# A nanobody against glutaredoxin 4

A tryptophan sat in a loop at one end of this binding site, offering a broad ring for a partner to lean on. Beyond it lay a hydrophobic patch bordered by glutamates. The target was glutaredoxin 4 from Buchnera aphidicola subsp. Schizaphis graminum, and the binder was a nanobody.

Target sequence: MNVIEKIERQIKDNIILIYMKGTPQSPSCGFSAQAVQALSICGEKFAYVDILENLDIRKELPRYANWPTFPQLWIKGELIGGCSIILEMLENGELKKIISNAVLNSK

Starting nanobody: QVQLVESGGGLVQPGGSLRLSCAASGSDIFRHYVGWYRQAPGEQRESVASMYGRSLTVYADSVKGRFTISRDNAKNTVALQMNSLKPEDTAVYYCHAMQVEGGGLNYYWGQGTQVTVSS

Co-folded model of the target and the binder:
């Protein structure tokens, strides 16, 4: 399975997915740490991919998404954004709404 | 240079409907995010409806069930269908987009279109 097919399966199979440096328990950069913390406040489970352990994805996802940075938050197969967008959505209340709606509509 | 232009505002009675449109001068401007904000006199600008990617939408609680954001890819436009309008919906409505270009995040705002709901 090539890298593009792997990415497409990951974003299809996971309602809430973050591509990040490190893990939620041990983030490897400040942007990934802030993004994961914001996501954790929303109270729903989420999947992750540590791009430091997945160099093929780290190389190809920015081209695939047309989004050059990590972290990247994906919900129901759609790219939401990176750290600054995630934090803005937390502050204005949209993050919790989009996450709650995504989980409810998948049940 | 990218420009966003809103249209479709006007004066309408309570319970009426309006359809706002936002046109972009460049292709792919609405690819990642497009939203509608509104600002009433003396108020801060607030998010009304947002679309992430192709179909993932979020609405303010005050408009949920009455407003619908949609995309027309053939016309490169985004619309806000506003039904069951109330005086509280009176505001200037702005189209907003965010896009990654050249390694950076770019923000675009339209000039706004006035919506007035009055008996």
């Amino acid at each position: 399975m090539n890298v593009i097919e792997k990415i497409e399966r990951q974003i299809k199979d996971n309602i809430i997915l973050i591509y990040m440096k490190g893990t939620p328990q041990s983030p490897s950069c400040g942007f990934s740490a802030q993004a994961v913390q914001a996501l954790s406040i929303c109270g729903e489970k989420f999947a992750y991919v540590d791009i430091l352990e997945n160099l093929d994805i780290r190389k190809e996802l920015p081209r695939y998404a047309n989004w050059p940075t990590f972290p990247q938050l994906w919900i129901k197969g759609e790219l939401i954004g990176g750290c600054s967008i995630i934090l803005e959505m937390l502050e204005n209340g949209e993050l919790k709404k989009i996450i709650s709606n995504a989980v409810l509509n998948s049940k | 240079q990218v420009q966003l232009v809103e249209s479709g505002g006007g004066l309408v009675q309570p319970g009426g409907s309006l359809r706002l449109s936002c046109a972009a001068s460049g292709s792919d401007i609405f690819r990642h995010y497009v939203g509608w904000y509104r600002q009433a006199p003396g108020e801060q600008r607030e998010s009304v409806a947002s679309m992430y990617g192709r179909s993932l939408t979020v609405y303010a609680d005050s408009v949920k069930g009455r407003f619908t954001i949609s995309r027309d890819n053939a016309k490169n436009t985004v619309a806000l269908q506003m039904n069951s309008l109330k005086p509280e919906d009176t505001a200037v409505y702005y189209c907003h987009a965010m896009q990654v270009e050249g390694g950076g995040l770019n923000y675009y705002w339209g000039q706004g279109t006035q919506v007035t709901v009055s008996s």

Every structure and outcome here was computed, and none was measured. Residues are numbered sequentially along each chain, not by an antibody scheme. Each mutant was made from the running best and compared with it.

At the outset, the nanobody's CDR1 and CDR3 met the target's W67 loop, with CDR3 also reaching I85. CDR2 covered the target's I75, I80, M89 and I98 and made polar contacts with E78 and E94.

## The E78 strand and the W67 loop

G to H at position 53 seemed to hurt predicted binding badly. This CDR2 glycine had only grazed the target's E78 and L79, and the mutant could not be placed on the target with confidence. The turn may have needed glycine's small size or backbone freedom.

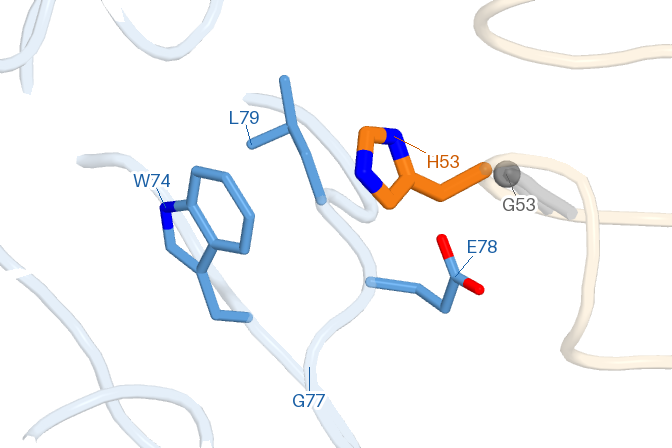
G to H at position 53, laid onto the earlier pose near target W74, G77, E78 and L79, with the old side chain gray, the new one orange and target residues blue. Dashes in these pictures mark polar contacts in a single prediction; only those that persist from model to model count as bonds in the text.

With L to I at position 105, the nanobody was predicted to bind more tightly, and this became the running best. The CDR3 leucine had rested on the target's W67 and I85, while isoleucine kept only W67. Elsewhere, binder H32 gained a hydrogen bond to the backbone of target N66, and binder Y37 gained one to target E88. Branching closer to the backbone may have let the nanobody settle differently.

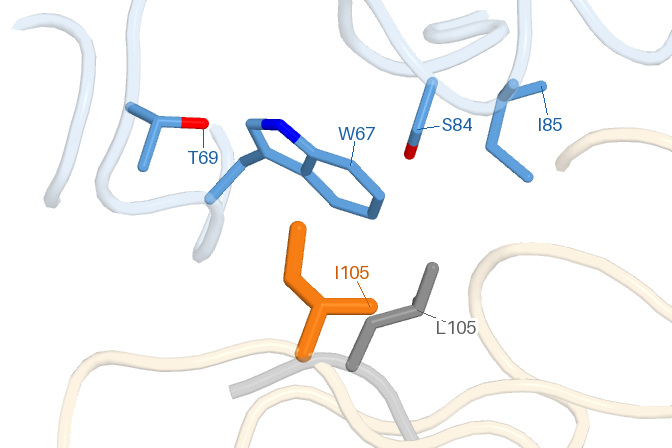
L to I at position 105, with target W67, T69, S84 and I85.

S to R at position 55 underperformed the running best in the predictions. The CDR2 serine had been at the fringe of target E78. Arginine formed no salt bridge there and merely brushed E78 and K76, where the lysine's like charge may have been unwelcome.

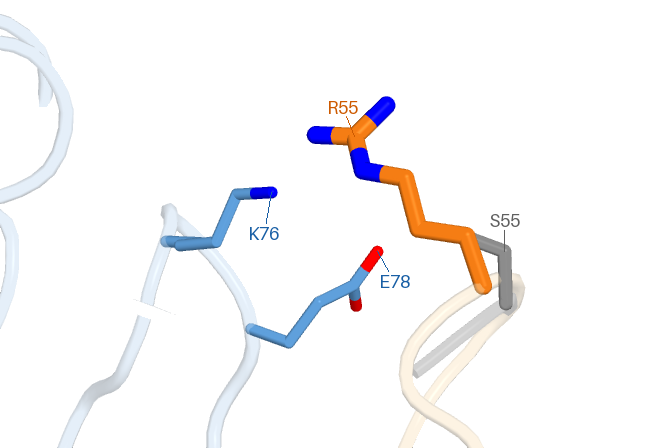
S to R at position 55, with target K76 and E78.

Given L to I at position 56, the complex was expected to be more stable, and the mutation was kept. Both CDR2 side chains lay against the target's I75, E78 and I98. The gains came elsewhere: binder S55 hydrogen bonded to target E78, binder H96 did so to target E88, and binder Y107 met target S84. Isoleucine plausibly fitted the same patch in a way that positioned other residues better.

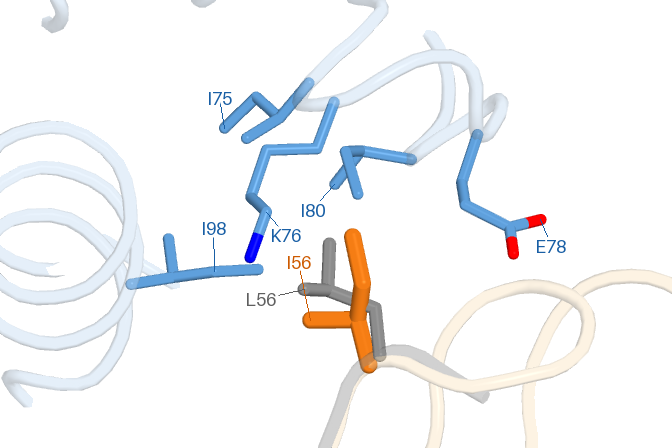
L to I at position 56, with target I75, K76, E78, I80 and I98.

## Around I85 and E94

In a word, the prediction for Y to R at position 33 was worse. The CDR1 tyrosine had packed against target I85, whereas arginine formed salt bridges with target E88 and E94. Despite some new packing elsewhere, binder Y37 and S47 lost target N92, and binder H96 lost target E88. The salt bridges apparently did not pay for the disturbed network.

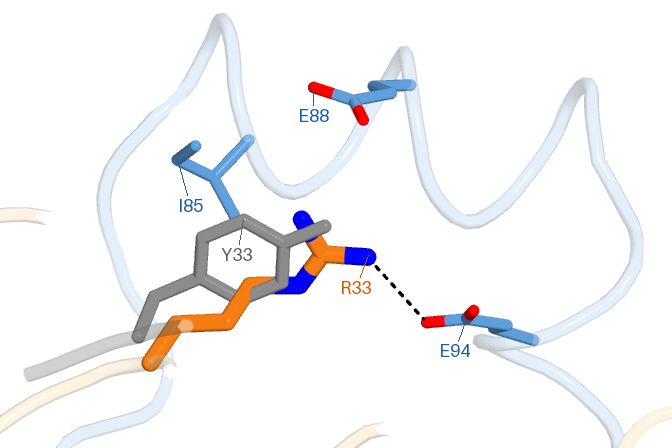
Y to R at position 33, with target I85, E88 and E94.

In the modelled complex, the mutant with Y to F at position 59 bound about as favorably as the running best, and was not kept. Both CDR2 residues hydrogen bonded to target K97 through their own backbone, which suggested that the hydroxyl mattered little.

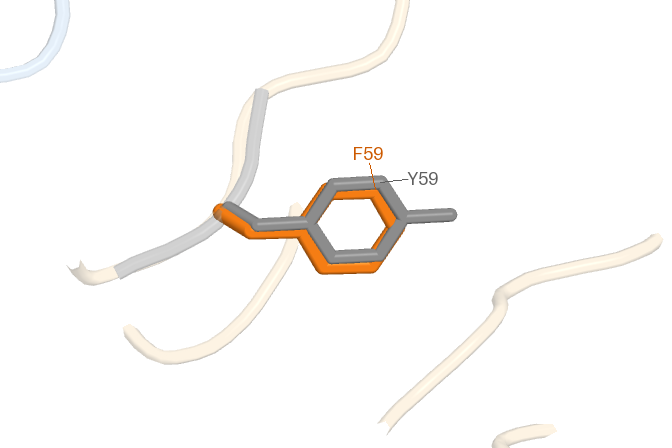
Y to F at position 59, with no target residue close enough to draw.

S to A at position 50 appeared to harm predicted binding. The CDR2 serine had hydrogen bonded to target E94, which alanine, lacking a hydroxyl, could hardly engage. Binder Y107 picked up target I85, but binder Y33 lost it, and hydrogen bonds to target N92 and E88 disappeared. The small donor probably helped hold this region in register.

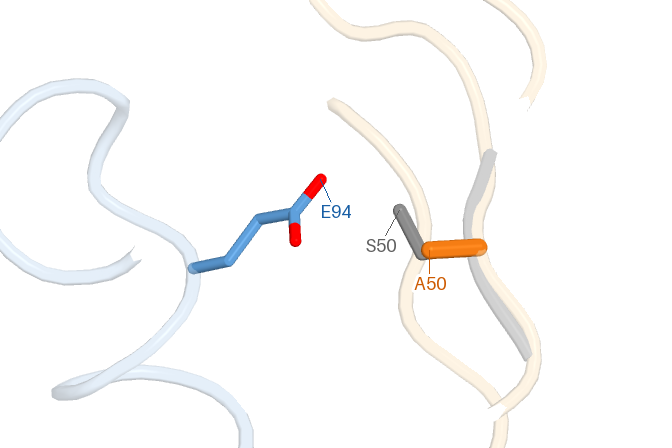
S to A at position 50, with target E94.

## The rim of the site

With D to G at position 28 and G to K at position 104 together, the nanobody was predicted to bind more tightly, and both were carried forward. Position 28, in CDR1, had no lasting target contact before or after. Position 104, in CDR3, only skimmed target P68 either way, and binder H32 lost its packing against target N66. The contacts did not explain the gain, and neither mutation could be credited alone.

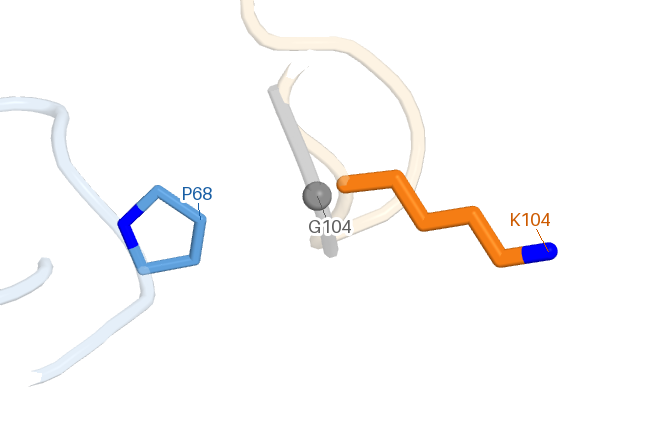
G to K at position 104, with target P68.

R to P at position 54 fell short of the running best in the predictions. The CDR2 arginine had made a backbone hydrogen bond to target E78. Proline, which has neither an amide hydrogen nor a charge, simply rested against that glutamate. New packing by binder Y52 on target I85 and binder I56 on target I80 apparently did not compensate.

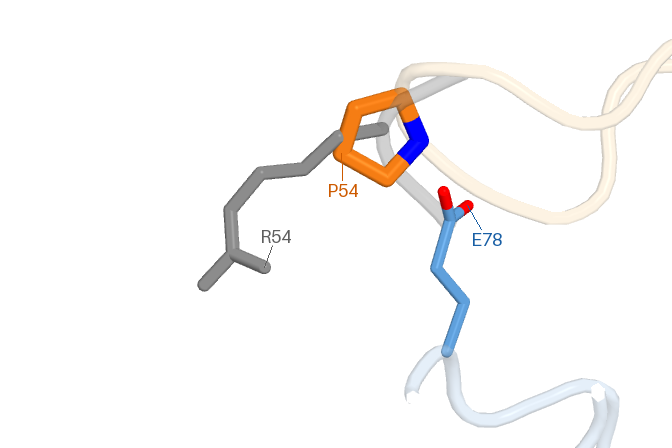
R to P at position 54, with target E78.

Once the binder acquired H to Y at position 32, the complex was expected to be less stable. The CDR1 histidine had lain against target W67 and hydrogen bonded to the backbone of N66. Tyrosine kept both contacts, and added a bond to the backbone of target A65 and packing on L79. The contacts left the loss unexplained, though the longer ring may have been a strained fit.

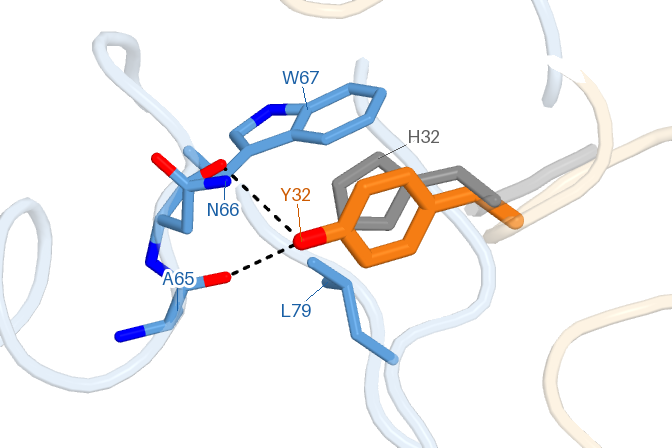
H to Y at position 32, with target A65, N66, W67 and L79.

The computed verdict on R to N at position 54 was much worse. The backbone hydrogen bond to target E78 survived, and binder H32 and Y107 gained contacts. However, binder S55 lost its backbone bond to target E78, binder Y33 lost target I85, and binder H96 lost target E88. Since proline had also fared poorly, arginine's length or positive charge probably mattered beside E78, with which it had formed a salt bridge in the starting design.

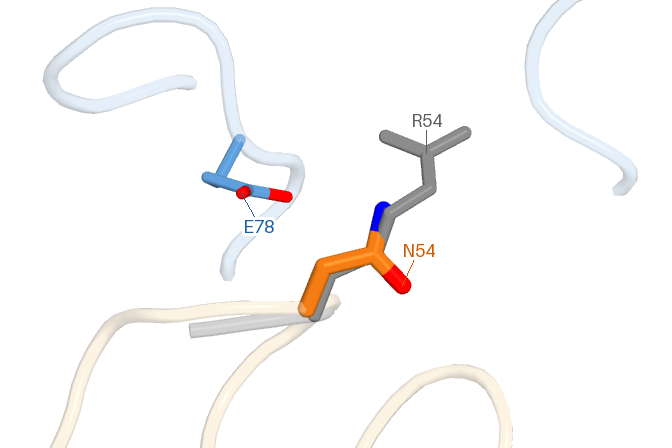
R to N at position 54, with target E78.

## Beside W67 and N66

In the modelled complex, the mutant with M to V at position 98 bound more favorably and became the running best. Both CDR3 side chains sat against target W67, and binder I105 now reached target T69 too. A shorter, stiffer side chain may have let CDR3 nestle closer to the target's loop.

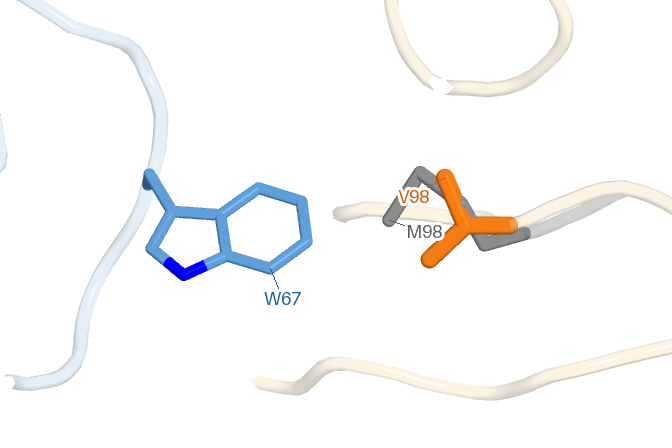
M to V at position 98, with target W67.

R to S at position 31 looked very damaging to predicted binding. The CDR1 arginine had made only glancing contact with target N66, and serine made none that lasted. Binder V98 gained target I85, but binder Y33, I105 and Y107 lost target I85, T69 and S84, respectively. So small a direct contact hardly explained the drop, and the effect may have been indirect.

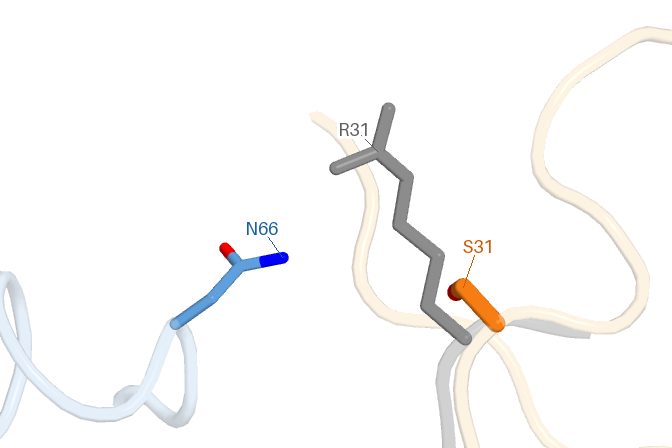
R to S at position 31, with target N66.

## CDR2 and the hydrophobic patch

With S to M at position 55, the nanobody was predicted to bind much like the running best, which stayed in place. By then the serine had both backbone and side-chain hydrogen bonds to target E78, while methionine only grazed it. Those bonds seemed dispensable, and arginine's earlier trouble here looked more like a matter of charge than size.

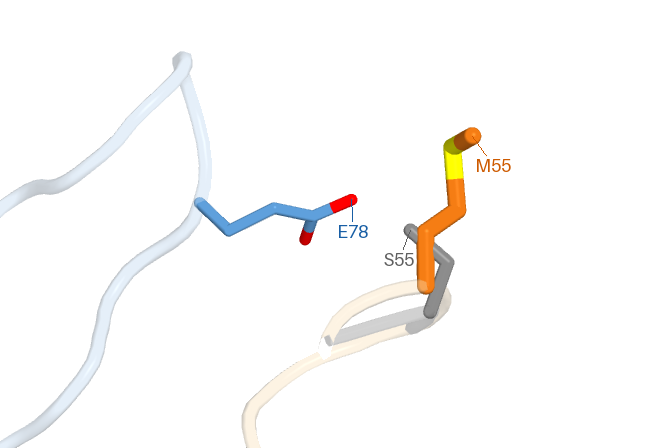
S to M at position 55, with target E78.

Y to W at position 52 trailed far behind the running best in the predictions. The CDR2 tyrosine had packed against target I80, M89 and I98 while hydrogen bonding to E94. Tryptophan kept that packing and added target I85, but lost the hydrogen bond. Binder Y33, S47 and I105 also lost contacts, perhaps because the bulkier ring shifted the fit.

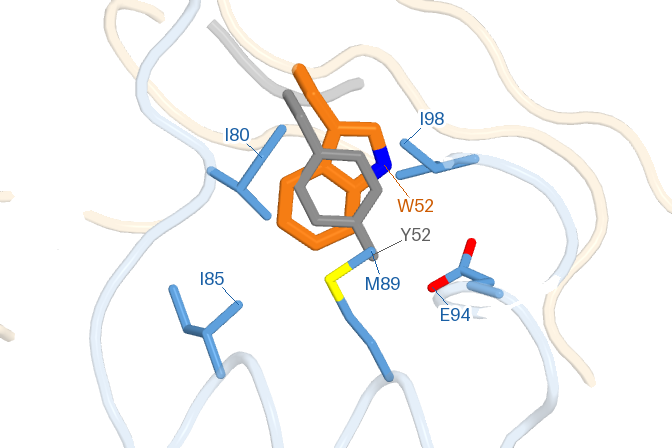
Y to W at position 52, with target I80, I85, M89, E94 and I98.

With Y to Q at position 107, the complex was expected to be less stable. The CDR3 tyrosine had covered target S84 and I85, whereas glutamine only came near S84 and E88. Binder Y33 also slipped off target I85, and binder S47 lost its packing on target N92. A flexible polar side chain was probably a poor substitute for a flat ring.

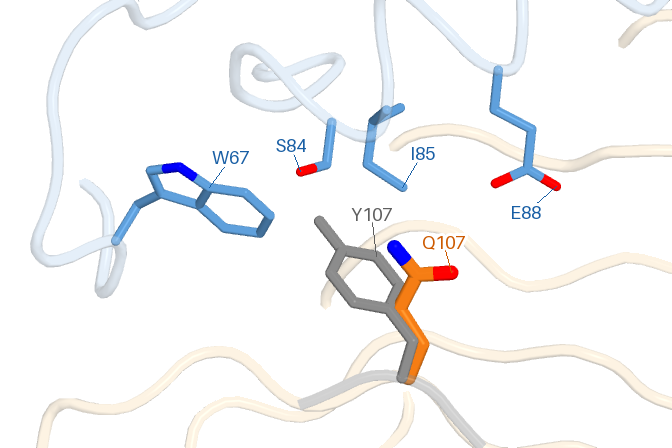
Y to Q at position 107, with target W67, S84, I85 and E88.

The prediction for Y to H at position 52 was, in short, far worse. Histidine still touched target I80, M89 and I98, but traded the E94 hydrogen bond for one to the backbone of I80. Binder R31 and S47 gained packing, while binder S55 lost its backbone bond to target E78 and binder Y107 lost target S84. Both replacement rings had given up the bond to E94, suggesting that tyrosine's hydroxyl and reach were important.

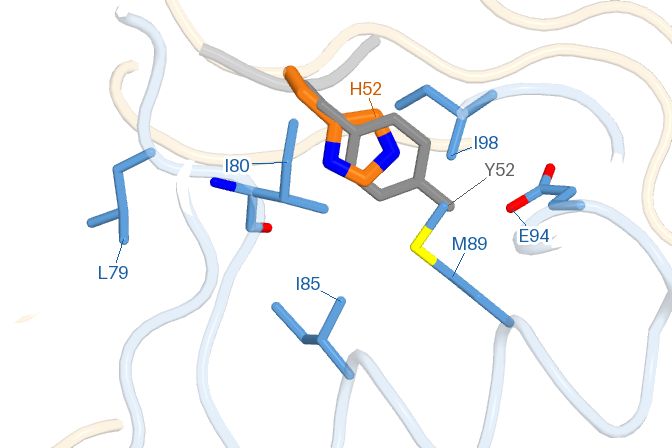
Y to H at position 52, with target L79, I80, I85, M89, E94 and I98.

## What the target wants

The overall best carried D to G at position 28, L to I at 56, M to V at 98, G to K at 104 and L to I at 105. It was predicted to bind far better than the start, with a confidently modelled interface.

Final nanobody: QVQLVESGGGLVQPGGSLRLSCAASGSGIFRHYVGWYRQAPGEQRESVASMYGRSITVYADSVKGRFTISRDNAKNTVALQMNSLKPEDTAVYYCHAVQVEGGKINYYWGQGTQVTVSS

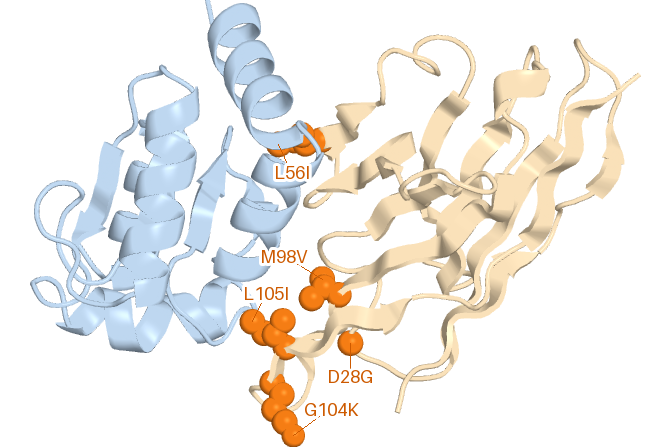
The whole final complex, with the target pale blue, the binder pale orange and side chains that differ from the start as orange spheres.

The predictions favored tyrosine at binder position 52, covering the target's hydrophobic patch while hydrogen bonding to E94, supported by serine at 50. They preferred branched hydrophobic side chains at binder positions 56, against target I75 and I98, and 98 and 105, against target W67. Binder H32 suited the target's tryptophan loop, and binder Y33 and Y107 suited target I85. Binder Y37, S47, H96 and D61 supplied polar contacts to target E88, N92, E94 and K97, though those binder positions were never varied.

The predictions also favored keeping the binder's G53, R31 and R54, modest as their contacts looked. They argued against arginine at 33 or 55, tyrosine at 32, glutamine at 107, and either a larger or a smaller ring at 52. On this surface, subtle changes of shape tended to do more for predicted binding than extra bulk or new salt bridges.